The target is the single-stranded DNA-binding protein of Tolypothrix sp. NIES-4075.

Target sequence: MNYINKVMLVGRCGQEPDLKYFESGAVKGSMSIAVRLPYRSEQALWFDLVAWGNQAVVIGNYVRKGTQIAITGEFGFDRYMHHLYYFQQI

Starting minibinder sequence: MLEKIKEILKKMMSEDSDVVSFTVINAEDDDGDYIIPALFFDEDNEVVKEIFDSAVYVDDVWLVKSREGALEVARKAAKEVIEFLEEQ

Folding the sequences together gives this model.
Amino acid sequence: MNYINKVMLVGRCGQEPDLKYFESGAVKGSMSIAVRLPYRSEQALWFDLVAWGNQAVVIGNYVRKGTQIAITGEFGFDRYMHHLYYFQQI
Amino acid sequence: MLEKIKEILKKMMSEDSDVVSFTVINAEDDDGDYIIPALFFDEDNEVVKEIFDSAVYVDDVWLVKSREGALEVARKAAKEVIEFLEEQ
């Protein structure tokens, strides 16, 4: 069984992105986005985004509070998060 | 289940859909049982809440200047997932 972990989000940046520069040369970008729920126009669902390297630099250079972005990525699970057992039938 | 996920994603690619955000992940418990979910903003689901508390590691980012632009990105992403699922 092949593993799939795909995320597609369109939302607006919450607070100004936070960039962290490490002595190794690594660059980490952290931000949050508010995503509109398709059935509730007055509520937003919030996601925390983490980017490294070139994507972190793009976020730092171009993304400000209120900027609308689209992202693709994957949920970051540590080994304990692999215990996602059941979903309710839709 | 995979066929239902494909149909949902194909509906998102249609011109009548306004859904621009989605997640698709599969999961495996410690016993090796597989659950292949399509996660479309069902916030009442306990597993969905736990997934949504996890950070999203960004592969690509785009600035969005219009609703049509956002829909184009979403449909392209949905097509990529559909193609992945059809190759399984």

All structures and outcomes here are computed predictions, and none has been tested by experiment.

The first candidate carries F52D/V61I/L63V in the binder, and its predicted binding is about the same as the starting design's. I61 keeps valine's contacts with target V58, I69 and I71 and also reaches Q55 and I59, while V63 adds target T67 to Y62. Aspartate at 52, however, gives up the ring's contacts with target L45, F47 and F75. Gains and losses may cancel, and the starting design is kept.

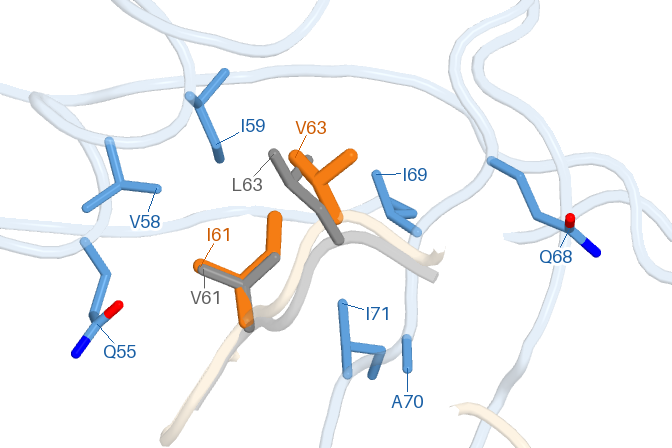
V61I and L63V near target Q55, V58, I59, I69 and I71, with old side chains gray, new ones orange and target residues blue. The close-ups each come from a single predicted structure, whose polar contacts are dashed; the text follows the consensus of the predictions, so the two can differ.

V48T/L63K is disfavored by the calculation and set aside. Neither residue at binder position 48 holds a steady contact, and K63 retains target Y62 while adding T67. Elsewhere, binder F52 loses target F75 and binder A74 loses target M8. These hydrophobic losses may matter, but the mutated residues' own contacts do not explain the result.

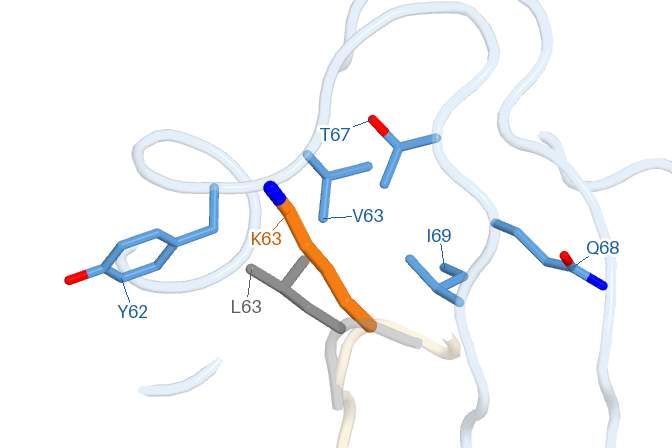
L63K near target Y62, T67 and I69.

S21N/I51L/S54Q is predicted to improve binding and becomes the best design so far. In a binder loop, N21 preserves serine's hydrogen bond to the backbone of target V10 and its contact with L9, and extends to V35. L51 stays against target F75 and trades L84 for F77, while Q54 keeps F77 but leaves F75. Asparagine plausibly offers more reach without sacrificing the hydrogen bond, though the credit cannot be divided among the mutations.

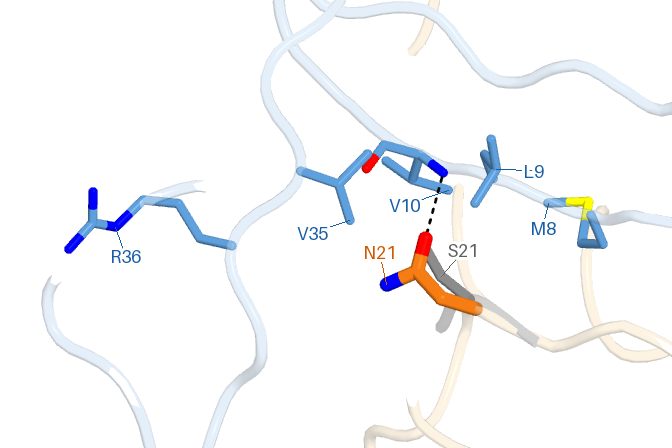
S21N near target L9, V10 and V35.

With N21Q/P37K/L51Q, the binder is less likely to bind, by the model. Glutamine at 21, one methylene longer than asparagine, loses the hydrogen bond to target V10 and the contact with V35. Q51 leaves target F75 and F77, aromatic rings that probably suit leucine better than a polar amide. K37 only grazes target Q88, where proline had rested against F87. None is retained.

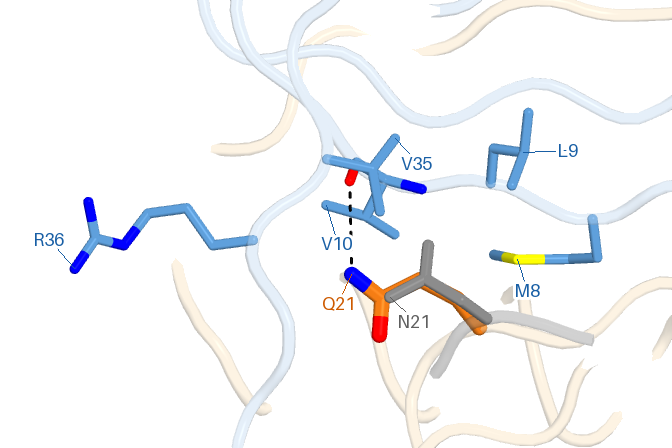
N21Q near target L9, V10 and V35.

F22I/E28K/I36M is expected to hurt considerably and is dropped. On the binder's first strand, I22 still pairs with the backbone of target M8 but loses the ring's packing against that residue. Methionine's flexible, polarizable side chain is a good partner for aromatic rings, so this is a plausible cause. Binder positions 28 and 36 have little or no target contact before or after.

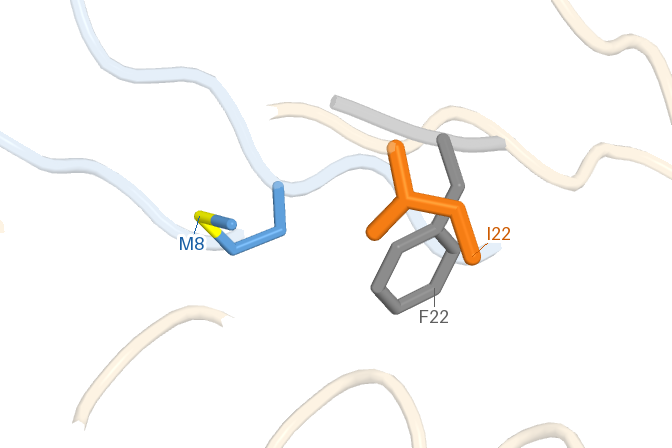
F22I beside target M8.

The calculation strongly disfavors D33P/V58T, and neither mutation is kept. Binder V58, on the third strand, fits among target L49, A51 and I71. Threonine preserves the backbone hydrogen bond to target V50, but of those three keeps only I71, suggesting that a hydroxyl is poorly suited to this nonpolar site. D33 hardly meets the target, although a proline there could disturb the binder's second strand.

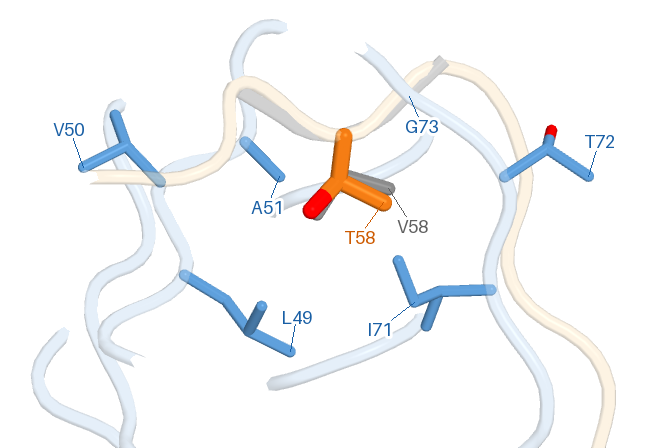
V58T among target L49, V50, A51 and I71.

D18Y/E28L/I36A makes the binder much less likely to bind, by the model, which can no longer place it on the target with confidence. Of the original residues, only E28 even brushes the target, at H82, so direct contacts do not explain the result. An effect on the binder's own fold is possible. The candidate is discarded.

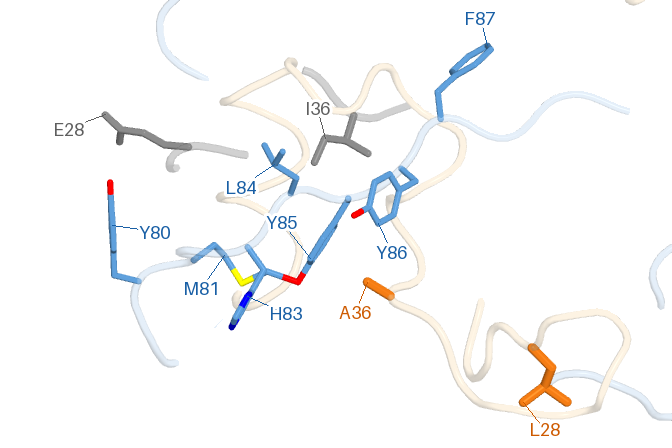
E28L and I36A, laid onto the earlier design's pose, near target Y80, M81, L84 and Y85.

Q54R/L85M leaves predicted binding essentially unchanged. Arginine exchanges glutamine's contact with target F77 for glancing approaches to D48, F75, G76, F77 and M81. In the binder's last helix, M85 rests against target I4 as leucine did. Both positions appear to allow some latitude, and the best design so far stands.

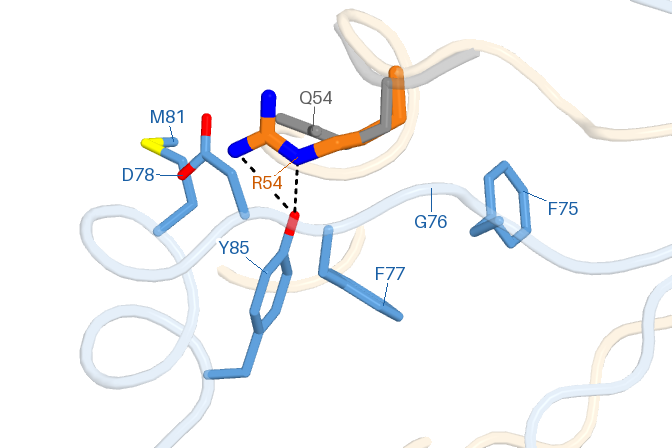
Q54R near target F75, G76, F77 and M81.

E28T/D60I is predicted to impair binding and is not adopted. Binder D60 makes a backbone hydrogen bond with target T72, whereas I60 only skims I71 and T72. Neighboring binder D59 also loses target G73, and T28 has no steady partner. Although the lost bond belongs to the backbone, a different side chain may shift the strand enough to loosen it.

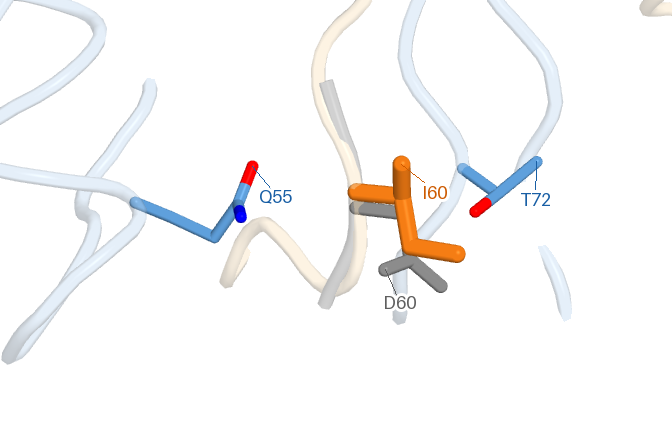
D60I near target Q55 and T72.

The single mutation Y34E is favored by the calculation and joins the best design so far. Tyrosine, on the binder's second strand, only brushes target L84 and Y85, and glutamate makes no steady contact here. The pose shifts, however: binder N26 gains a hydrogen bond to the backbone of target I4, P37 meets I4, and D42 meets target P38, while binder T23 and I25 lose some contacts. The benefit therefore seems indirect, perhaps arising from how the binder is seated.

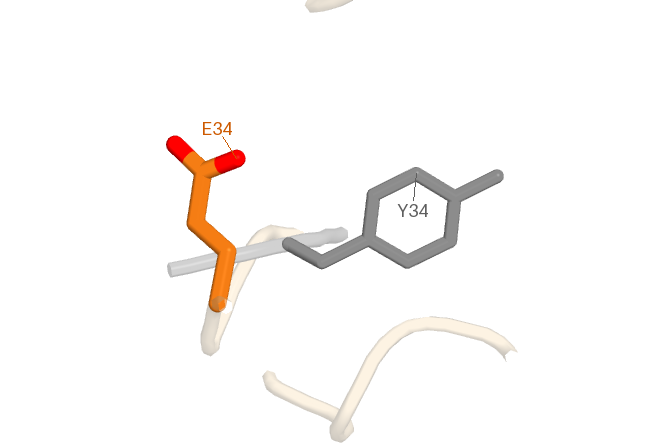
Y34E, with the old binder laid onto the new pose and no target residue close enough to be drawn.

F22L, also made alone, is expected to hurt and is rejected. Like isoleucine before it, leucine maintains the backbone pairing with target M8 but loses the side-chain packing. This isolated change suggests that hydrophobicity is not enough at binder position 22, and that the ring's size or flat face is what engages the methionine.

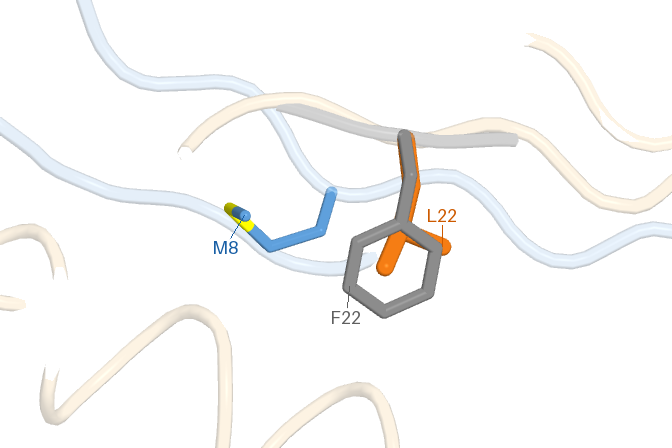
F22L beside target M8.

N26I/Q88N lowers the modelled likelihood of binding. I26 keeps the backbone pairing with target I4 and lies against it, but cannot supply asparagine's additional hydrogen bond, and it loses Y3. At the binder's C-terminus, the shorter N88 loses the hydrogen bond that Q88 makes to target N2 in the best design so far. The pose shifts, and either lost bond could contribute. Both original residues stay.

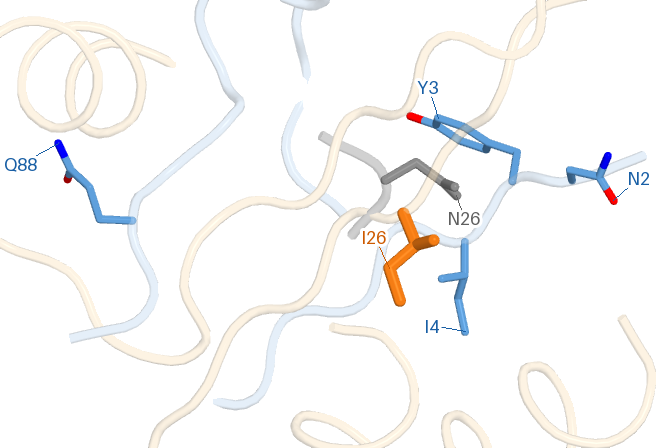
N26I near target N2, Y3 and I4.

I25V/E46Q/L85V is disfavored by the calculation and goes no further. In a shifted pose, V25 adds target F75 and F77 to its contact with N5. Neutral Q46, however, forfeits glutamate's salt bridge with target R40 and its contact with L45, and V85 is scarcely within reach of target I4. These losses may outweigh the gain at 25.

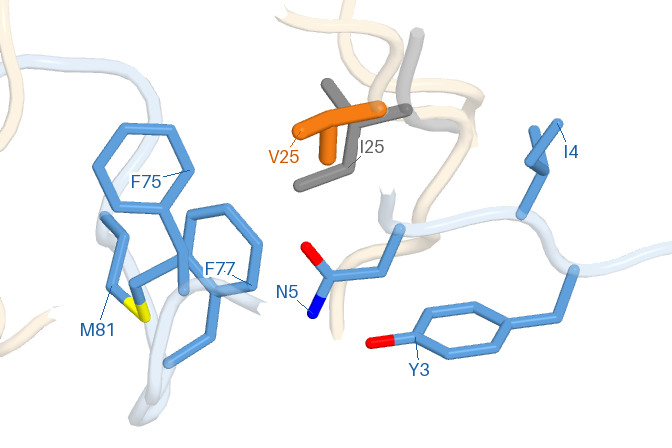
I25V near target N5, F75 and F77.

For N21L/K49Y, the prediction is a large impairment of binding, so neither is carried forward. Leucine has no polar group to bond with the backbone of target V10, and as the pose shifts it also leaves L9. Y49 loses the contact that lysine makes with target F47. Making these positions more hydrophobic appears not to replace the specific contacts given up.

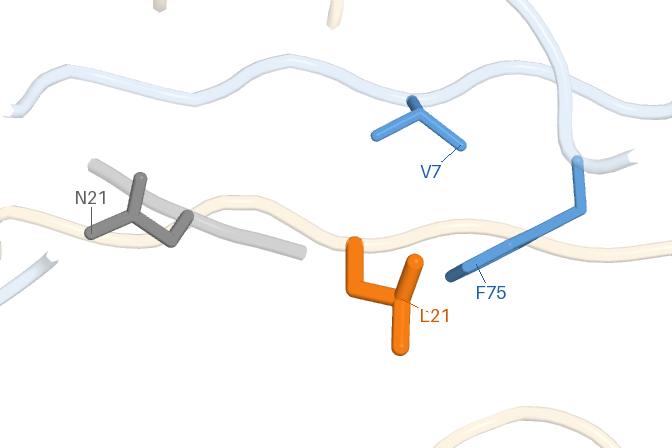
N21L near target V7 and F75, with the old binder laid onto the new pose.

P37E/V61I is expected to help and becomes the best design so far. As in the first candidate, I61 adds target Q55 and I59 to V58, I69 and I71, its extra carbon apparently filling more of the space between a target helix and strand. E37 contacts target L84, where proline met I4. The pose shifts, bringing binder I8 against target I90 and restoring binder T23's contacts with target K6 and V7. The earlier tie would fit a benefit from I61 masked by F52D or L63V, but V61I is never tested alone.

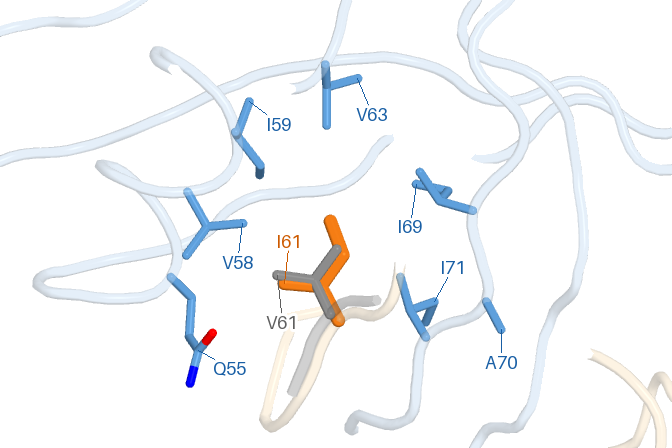
V61I among target Q55, V58, I59, I69 and I71.

The calculation heavily disfavors N21K/F40Q, which is not kept. K21 still touches target L9 but loses V35 and, like glutamine and leucine, the hydrogen bond to V10. Q40 gives up the ring's contact with target I90, and in the shifted pose binder I8 leaves I90 too. Both the missing hydrogen bond and the lost hydrophobic patch probably contribute.

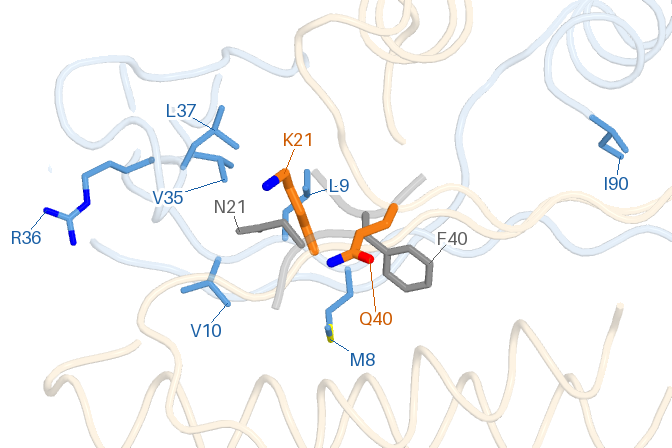
N21K and F40Q near target L9, V10, V35 and I90.

The best design overall carries S21N/Y34E/P37E/I51L/S54Q/V61I. It is much more likely to bind than the starting design, by the model, and its interface is predicted with confidence. In this pose, binder E34 also forms a hydrogen bond with target Y80.

Final sequence: MLEKIKEILKKMMSEDSDVVNFTVINAEDDDGDEIIEALFFDEDNEVVKELFDQAVYVDDIWLVKSREGALEVARKAAKEVIEFLEEQ

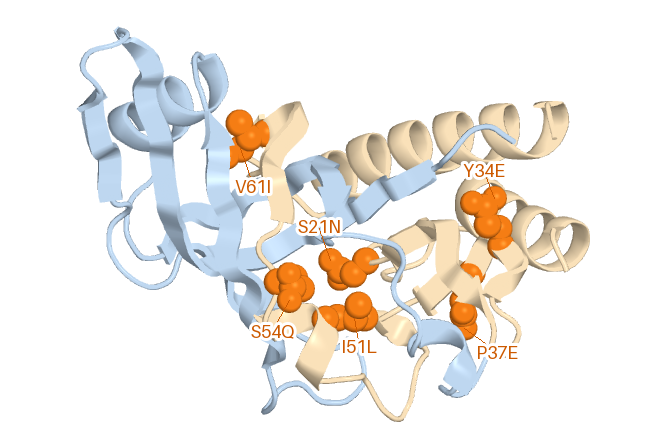
The final complex, with the target pale blue, the binder pale orange and side chains that differ from the start as orange spheres.

For this target, the predictions favor a binder that pairs with exposed strands through its backbone and covers the adjoining nonpolar surfaces. Binder residues 22 to 26 run along target I4 to M8, and residues 55 to 64 pair with target D48 to V50 and Q68 to G76. The clearest side-chain preference is phenylalanine at binder position 22, against target M8.

Evidence from combined mutations favors a short hydrogen-bonding residue at binder 21, ideally asparagine, for the backbone of target V10, along with asparagine at 26 and aspartate at 60. Nonpolar side chains suit binder 58 (valine, by target L49 and A51), 61 (isoleucine, by target I59 and I71), 51 (leucine, by target F75 and F77) and 40 (phenylalanine, by target I90). Glutamate is favored over tyrosine at binder 34, while 54 tolerates arginine and 85 methionine.

The predictions argue against aliphatic replacements for binder F22, longer or nonpolar side chains at 21, and polar ones at 40, 51 and 58. They also advise caution at binder 28 and 36: every candidate altering either is disfavored, although these positions had little target contact when changed.